# Nanobody substitutions against a polyketide cyclase

The target is a polyketide cyclase from Planotetraspora.

Target sequence: MSSPSLPEPVAAYLRAKRAHDSEGLVGTLTEDAVIIDDGNRHQGADAIRAWNDEASKKVRATYDVKEVKEAGGRTLVSVEVGGDFPGSPVVLGFEFTVDGDKISALTIAP

Starting nanobody, numbered sequentially along the chain: QVQLQESGGGLVQAGGSLRLSCAASGNISSMLVVGWYRQAPGKEREFVAAIWSSGRTKYADSVKGRFTISRDNAKNTVYLQMNSLKPEDTAVYYCASTVKSYWGQGTQVTVSS

Modelled complex:
């Protein structure tokens, strides 16, 4: 018997994201980690912290995991994002690359 | 506070087109999502279309293929191009960046058969 489970850094990332905890979120990442959010690139702790703080300021969104898949050495998580914005909720794909016990890359897209 | 003002409504025959405008009083890029809702008499307000600051769009099923939402950051304006209009599209159209807050006056669209 085997079910895909979230790698610990991915689970920690999502907990920090749901908590709107930018320090905790950055703590799950490698030093030079890259997040690509709808094609916009954010690299390194300072840029990612600023990006997450700004997103939380604009919308206090909720994040509900709907599906987890492992493919090609990556962890793909379907996340339902809700909040006070037109067209809420939406499901977005979070594609994580884990390097050791930390996340080195994340791409967020529909 | 950034305020949004709707315009461009009017009377049009079925099959016709209209373009609605949603003009922002401040920097529209400070809003994550801008969208359109509509409300016909006696009905609940319903989602029509939305555009993210990233350019991502979403449409209600009832308008897909007929309506196109776009944004022009230089003009601080979001547009809703409405083609192939039907009488069921008749409503007051509202633009918004949040859905739990105060709504403006909207712009009336009336589609005659």
């Amino acid at each position: 018997m085997s079910s895909p489970s979230l790698p610990e850094p991915v689970a920690a990332y999502l907990r920090a994201k749901r908590a709107h905890d930018s320090e905790g979120l950055v703590g799950t990442l490698t030093e030079d980690a890259v997040i690509i959010d709808d094609g916009n690139r954010h690299q390194g702790a300072d840029a990612i912290r600023a990006w997450n703080d700004e997103a939380s300021k604009k919308v206090r969104a909720t994040y509900d995991v709907k599906e987890v898949k492992e493919a090609g050495g990556r962890t793909l998580v379907s996340v339902e994002v809700g909040g006070d914005f037109p067209g809420s909720p939406v499901v977005l794909g979070f594609e994580f690359t884990v390097d050791g016990d930390k996340i080195s890359a994340l791409t967020i897209a529909p | 506070q950034v305020q949004l003002q709707e315009s461009g409504g009017g009377l049009v025959q079925a099959g016709g087109s209209l373009r609605l405008s949603c003009a922002a009083s401040g920097n529209i890029s400070s809003m994550l999502v801008v969208g359109w809702y509509r409300q016909a008499p006696g009905k609940e307000r319903e989602f029509v279309a939305a555009i993210w600051s990233s350019g991502r769009t979403k449409y209600a099923d009832s308008v897909k293929g007929r309506f196109t939402i776009s944004r022009d950051n230089a003009k601080n304006t979001v547009y809703l191009q409405m083609n192939s209009l039907k009488p069921e599209d008749t409503a007051v159209y509202y633009c918004a960046s949040t859905v739990k807050s105060y709504w403006g006056q909207g712009t009336q669209v009336t589609v005659s058969s």

All structures described here, and all reported gains and losses in binding, are computational estimates rather than measurements.

## The target's D84–P89 loop and the region around D38

The first mutant of the binder is V33D/S54G/V99D. V33 in CDR1 rests on target F85 and P86, S54 in CDR2 hydrogen-bonds to target D38, and the backbone of V99 in CDR3 bonds to target D84. These substitutions may render the binder far less potent than the starting baseline, by prediction. No reliable pose emerges. Placing carboxylates beside nonpolar rings and an aspartate is plausibly costly, though no single substitution can be blamed.

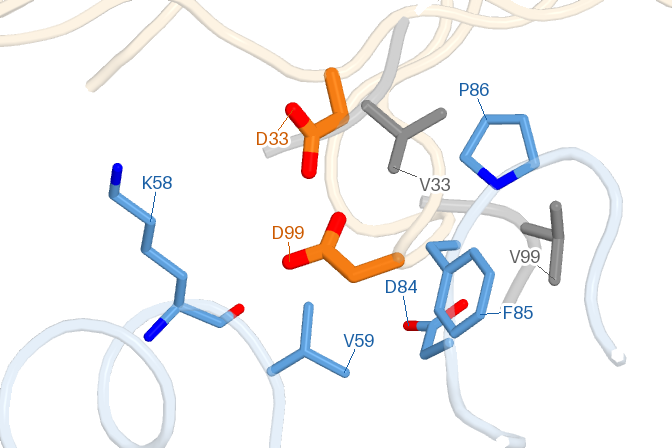
V99D and V33D overlaid on the earlier pose near target D84, F85 and P86, with old side chains gray, new ones orange and target residues blue. In every panel, a dashed line is a polar contact in that particular model; the text follows the consensus of the predictions, so the two can differ.

S54N changes only the CDR2 serine that sits against target D38 and bonds to it. Note on S54N: predicted binding goes down sharply. The mutant cannot be placed on the target with confidence. In this background, the longer amide may fail to reproduce the short-range bond of the hydroxyl.

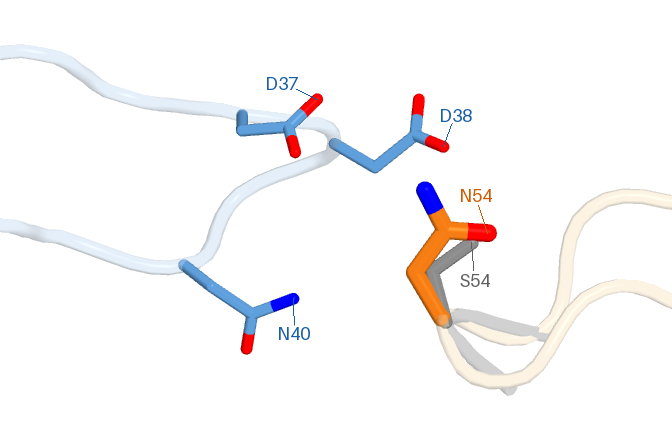
S54N overlaid on the earlier pose, beside target D37, D38 and N40.

In R56F/T98V/S101T, the outgoing R56 in CDR2 lies on target L92 and P110. In CDR3, T98 touches target D84 and S101 has no lasting partner. When these substitutions enter the baseline, computed binding is greatly weakened. The pose is uncertain, so contacts cannot say whether the lost charge, the lost hydroxyl or the added methyl matters.

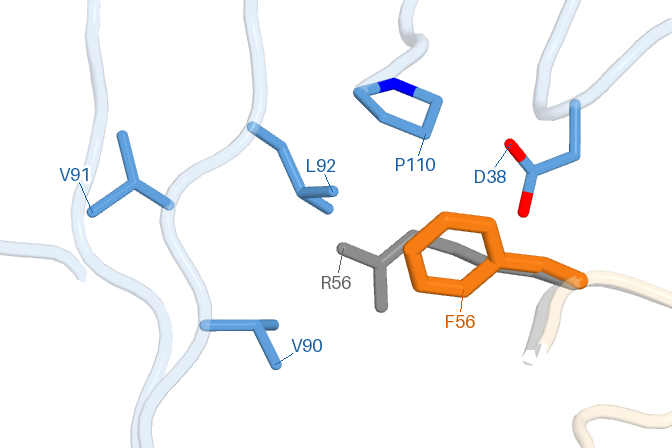
R56F overlaid on the earlier pose, near target V90, L92 and P110.

T98S removes a methyl group from the CDR3 residue lying against target D84. The predicted verdict on T98S is strongly detrimental. No dependable binding arrangement remains. The branched threonine may help hold this version of CDR3 in shape, but the contacts do not explain so large an effect.

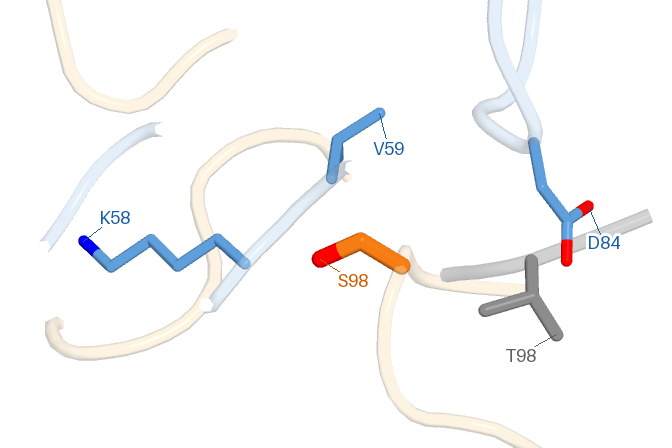
T98S overlaid on the earlier pose, with target K58, V59 and D84.

R56Y/V99G replaces the arginine on target L92 and P110 and the valine whose backbone bonds to target D84. Annotation for R56Y/V99G: predicted to enhance affinity. The mutant becomes the baseline.

Y56 lies against target P110, and G99 forms a backbone-to-backbone hydrogen bond with target D84. Binder L32, W52 and S53 gain contacts with target D38, while L32 leaves target K58 and V59, and framework Y37 loses its bond to target G87. An aromatic ring suits a proline surface, and glycine may let CDR3 turn more freely toward the target backbone, but this pair does not separate the two effects.

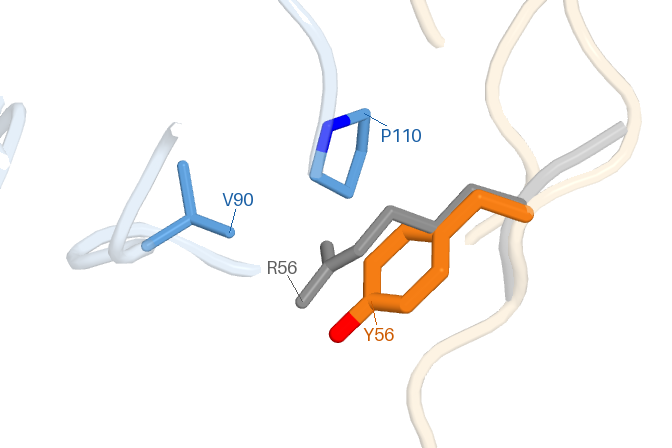
R56Y near target V90 and P110, with the old binder overlaid on the new pose.

K100L alters a CDR3 lysine that has no persistent target contact in the new baseline. Modelling suggests K100L may leave the binder much less potent. The leucine finds no stable partner either, and the pose shifts. Local contacts do not account for the loss, and the lysine stays.

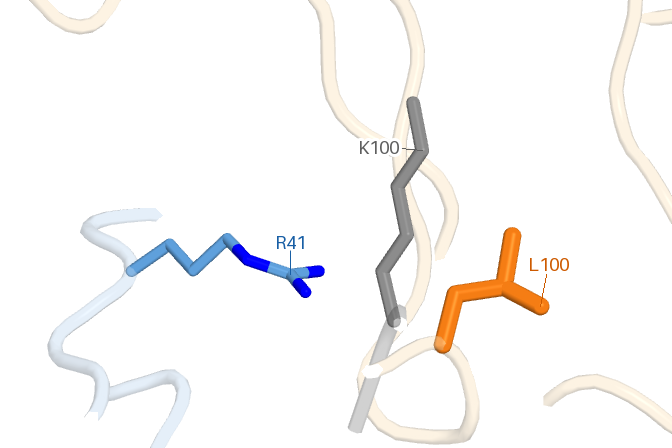
K100L and target R41, with the old binder overlaid on the new pose.

## CDR2 and its neighbours at the interface

S53R/S54N/T98S changes two CDR2 serines that both hydrogen-bond to target D38, plus the threonine now resting on target V59 and F85. Note on this combination: predicted binding goes up. All three substitutions are carried forward.

R53 bonds to the backbone of target D37 and D38 and lies along D38 and N40. N54 touches target D38 and P110, and both new CDR2 residues keep their backbone bonds to D38. S98 only grazes the target. Binder S29 gains a backbone bond to target N40, and W52 trades target D38 for P110. S54N and T98S each do badly alone in the starting design, so their effects appear to depend on context, perhaps R53 or the earlier R56Y/V99G.

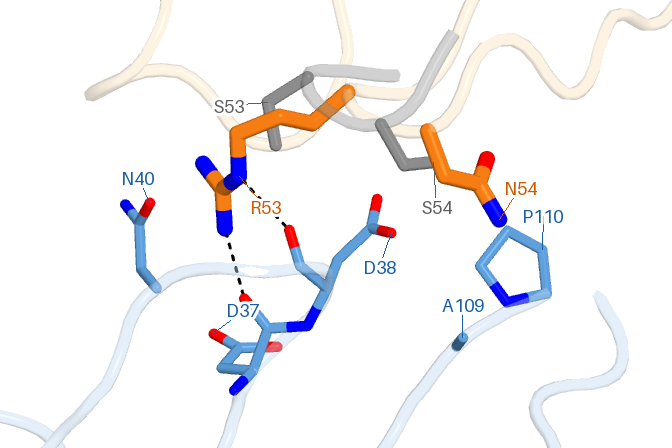
S53R and S54N among target D37, D38, N40 and P110.

K58L replaces the binder's own K58, in CDR2, which touches target G87 and hydrogen-bonds to the backbone of G87 and P89. When K58L is introduced into the baseline, modelled binding is severely weakened. No convincing pose is found. Leucine's side chain cannot donate hydrogen bonds, so the likely cost is the ammonium group's hold on the target loop's carbonyls.

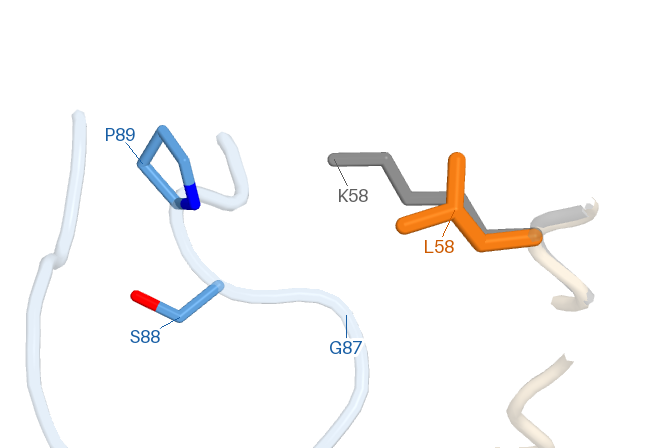
Binder K58L overlaid on the earlier pose, beside target G87, S88 and P89.

Y56R puts the starting arginine back in place of the tyrosine on target P110. The computed verdict on Y56R is highly detrimental. R56 still reaches P110, and binder R53 gains a salt bridge with target D38. However, binder S29 loses its bond to target N40, W52 leaves target P110, and R53 releases the target D37 backbone. This single substitution shows that the predictions prefer tyrosine here, possibly because its rigid ring supports the surrounding contacts.

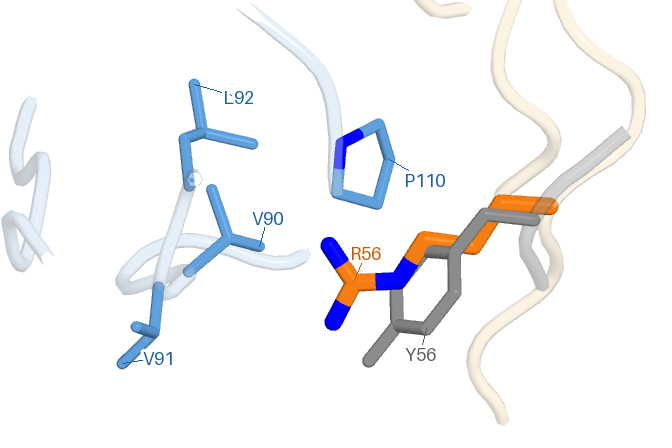
Y56R beside target V90, L92 and P110.

L32F/R53L/N54E changes three residues that touch target D38, one in CDR1 and two in CDR2. R53 also reaches target D37 and N40, and N54 reaches P110. Annotation for this mutant: expected to reduce affinity greatly. Its placement is unresolved. Glutamate may be repelled by target D38, and leucine lacks arginine's polar tip, though neither substitution is tested alone.

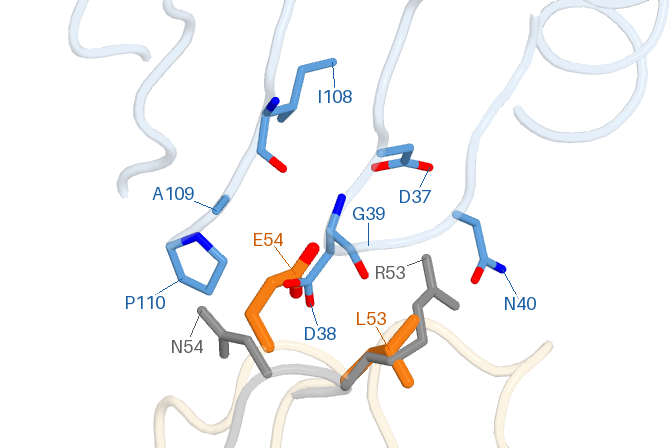
N54E and R53L overlaid on the earlier pose, near target D37, D38, N40 and P110.

R53K/S97T/G99A makes conservative changes to the arginine on target D37, D38 and N40, a CDR3 serine skimming target P86, and the glycine bonded to the target D84 backbone. Together they may make the binder far less potent in the prediction, so the baseline stands.

K53 only brushes target D38 and N40, T97 makes faint contact, and A99 keeps a backbone bond to target D84. Binder S98 and K100 gain bonds to D84, but S29, W52 and N54 lose target N40, G87 and P110, respectively. One reading is that positive charge alone cannot replace arginine's broad guanidinium group, although the CDR3 substitutions may contribute.

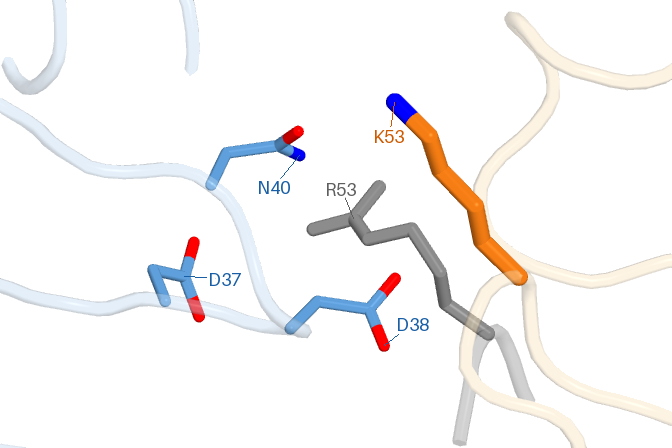
R53K next to target D37, D38 and N40.

## CDR1, CDR3 and the surface around target F85

V33P changes the CDR1 valine seated on target F85 and P86. Note on V33P: computed binding rises, and the proline joins the baseline. P33 touches the same target residues. Binder W52 regains target D38, and Y102 meets target K58. R53 gains a hydrogen bond to target N40, while giving up its packing there and its side-chain bonds to the D37 and D38 backbone. Proline may stiffen CDR1 while preserving a compact nonpolar contact.

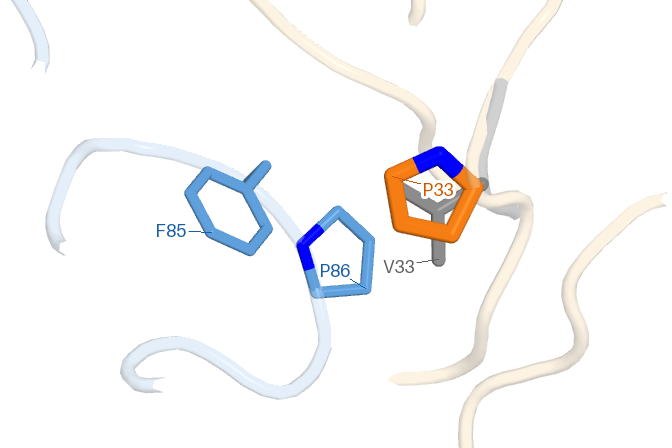
V33P against target F85 and P86.

P33F/Y56R/G99N replaces that proline on target F85 and P86, the tyrosine on target P110 and the glycine bonded to target D84. With these substitutions in the baseline, predicted binding is much weaker. There is no trustworthy pose to inspect. Y56R is already unfavorable alone in an earlier baseline, and the larger residues at 33 and 99 may also crowd the target loop.

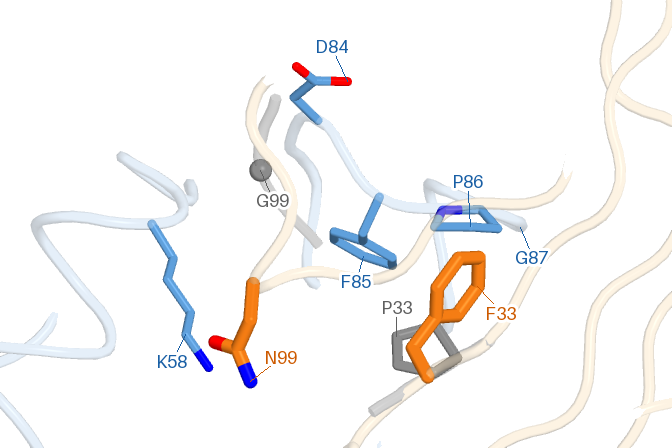
P33F and G99N overlaid on the earlier pose, near target D84, F85 and P86.

In L32Y/K100L/S101T, the outgoing L32 lies against target D38, K100 just grazes target D84, and S101 has no regular contact. The predicted verdict is beneficial, and this mutant becomes the baseline.

L100 settles against target D84, F85 and P86, whereas Y32 hardly reaches target D38 and T101 remains without a partner. Binder W52 gains target F85, P33 and framework F47 lose target P86, and Y102 leaves target K58. Leucine is a reasonable match for the phenylalanine and proline rings. Yet K100L alone is unfavorable in an earlier baseline, so any benefit probably depends on other residues positioning it.

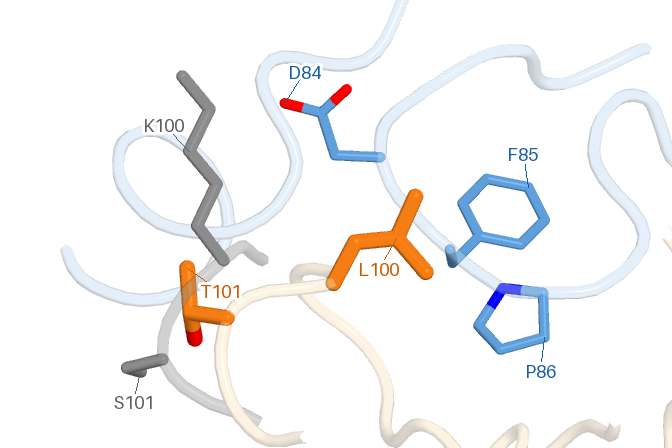
K100L and S101T with target D84, F85 and P86.

G35R/R53L/A96L enlarges G35 in CDR1 and A96 in CDR3, both at the fringe of target P86, and replaces the arginine now lying on target D38 and G39. Annotation for G35R/R53L/A96L: strongly affinity-reducing, as modelled. The complex has no well-defined arrangement. Added bulk may leave too little room for target P86, and leucine may suit the acidic D38 region poorly.

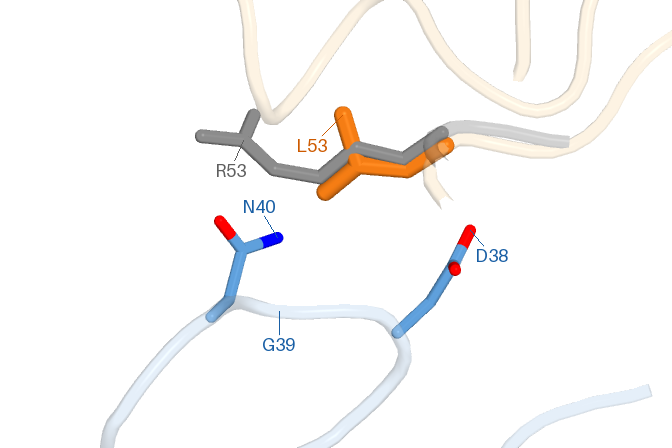
R53L overlaid on the earlier pose, beside target D38, G39 and N40.

Y32D/R53P/L100R changes the tyrosine skimming target D38, the arginine whose backbone bonds to D38, and the leucine on target D84, F85 and P86. The prediction is that this set may render the binder far less potent than the baseline.

New salt bridges do form, from binder D32 to target K58 and from R100 to target D84, and N54 adds contacts with target D38. But P53, lacking an amide hydrogen, touches D38 without the backbone bond. Binder S30 also loses its backbone bond to target K58, and W52 leaves D38. The charge pairs apparently cannot repay the lost backbone bonds and packing.

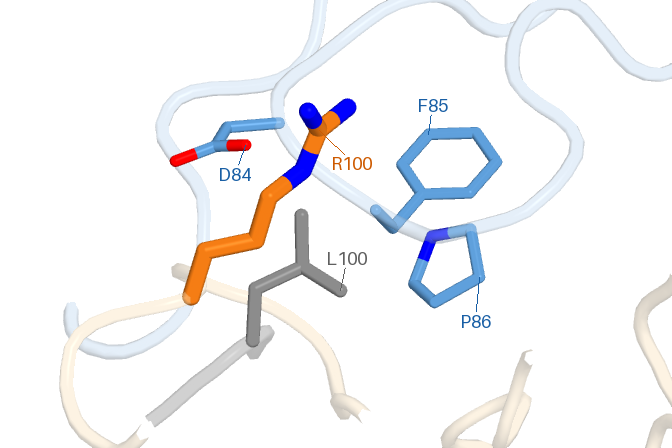
L100R beside target D84, F85 and P86.

## The edge between target D38 and P110

G35V/R53K/Y56W alters the glycine near target P86, the arginine on target D38 and G39, and the tyrosine on target P110. Note on G35V/R53K/Y56W: expected binding falls steeply. No credible pose results. Valine or tryptophan may be too bulky, and lysine may again stand in poorly for arginine, but these possibilities cannot be told apart.

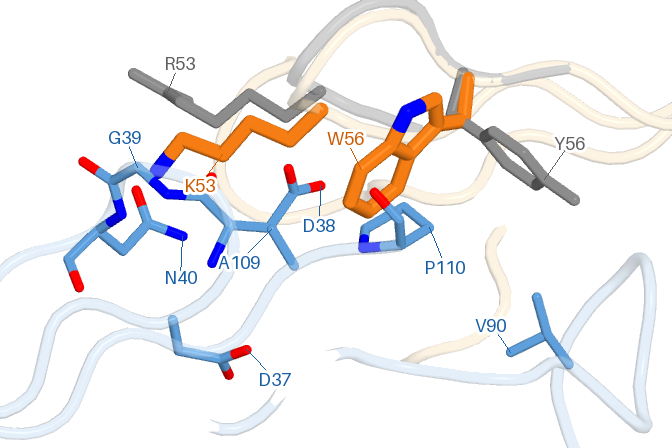
Y56W and R53K overlaid on the earlier pose, near target D38, N40, V90 and P110.

P33V/N54S/G99L changes the proline on target F85, the asparagine spanning target D38 and P110, and the glycine bonded to the target D84 backbone. When the set is introduced, computed binding is greatly weakened, and the baseline is kept.

V33 touches target F85 and P86, and S54 bonds to target D38, much as in the starting design. L99 lies against target K58 instead of bonding to D84. Binder S29 and S30 lose their hydrogen bonds to target N40 and K58, respectively. Leucine may disturb CDR1 at this edge, though undoing the favorable V33P could also contribute.

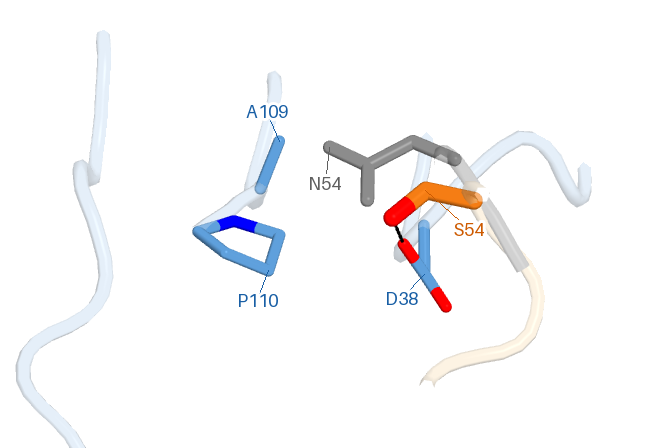
N54S near target D38, A109 and P110.

## The whole interface

The best design is the baseline reached with L32Y/K100L/S101T. It carries L32Y/V33P/S53R/S54N/R56Y/T98S/V99G/K100L/S101T, has a confidently modelled interface, and is predicted to bind far better than the starting nanobody.

Final sequence: QVQLQESGGGLVQAGGSLRLSCAASGNISSMYPVGWYRQAPGKEREFVAAIWRNGYTKYADSVKGRFTISRDNAKNTVYLQMNSLKPEDTAVYYCASSGLTYWGQGTQVTVSS

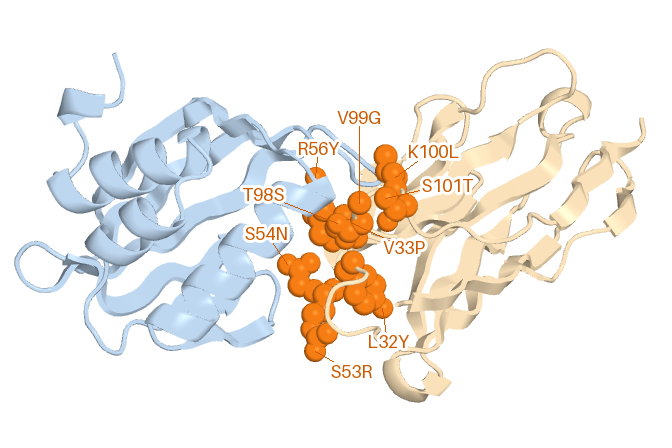
The final complex, with the target pale blue, the binder pale orange and side chains that differ from the start as orange spheres.

On the target's D84–P89 loop, the predictions favor close nonpolar packing combined with hydrogen bonds to the backbone. Binder P33, Y37, F47, A50 and a suitably positioned L100 cover target F85 to G87. Glycine at binder position 99 pairs with the target D84 backbone, and lysine at 58 bonds to the backbone of target G87 and P89.

Between target D38 and P110, they favor aromatic residues flanking a polar CDR2 tip. Binder W52 spans this region and the loop, tyrosine at 56 covers target P110, and R53 and N54 present their backbones to target D38. Binder S29 and S30 add bonds to target N40 and K58.

Single substitutions most directly support proline at 33, tyrosine at 56 and lysine at 58. The other preferences come from combinations, and N54, S98 and L100 are favored only in context. On that looser evidence, the predictions argue against replacing R53, enlarging G35, A96 or G99, placing acidic residues beside target D38 or D84, and trading backbone bonds and packing for salt bridges.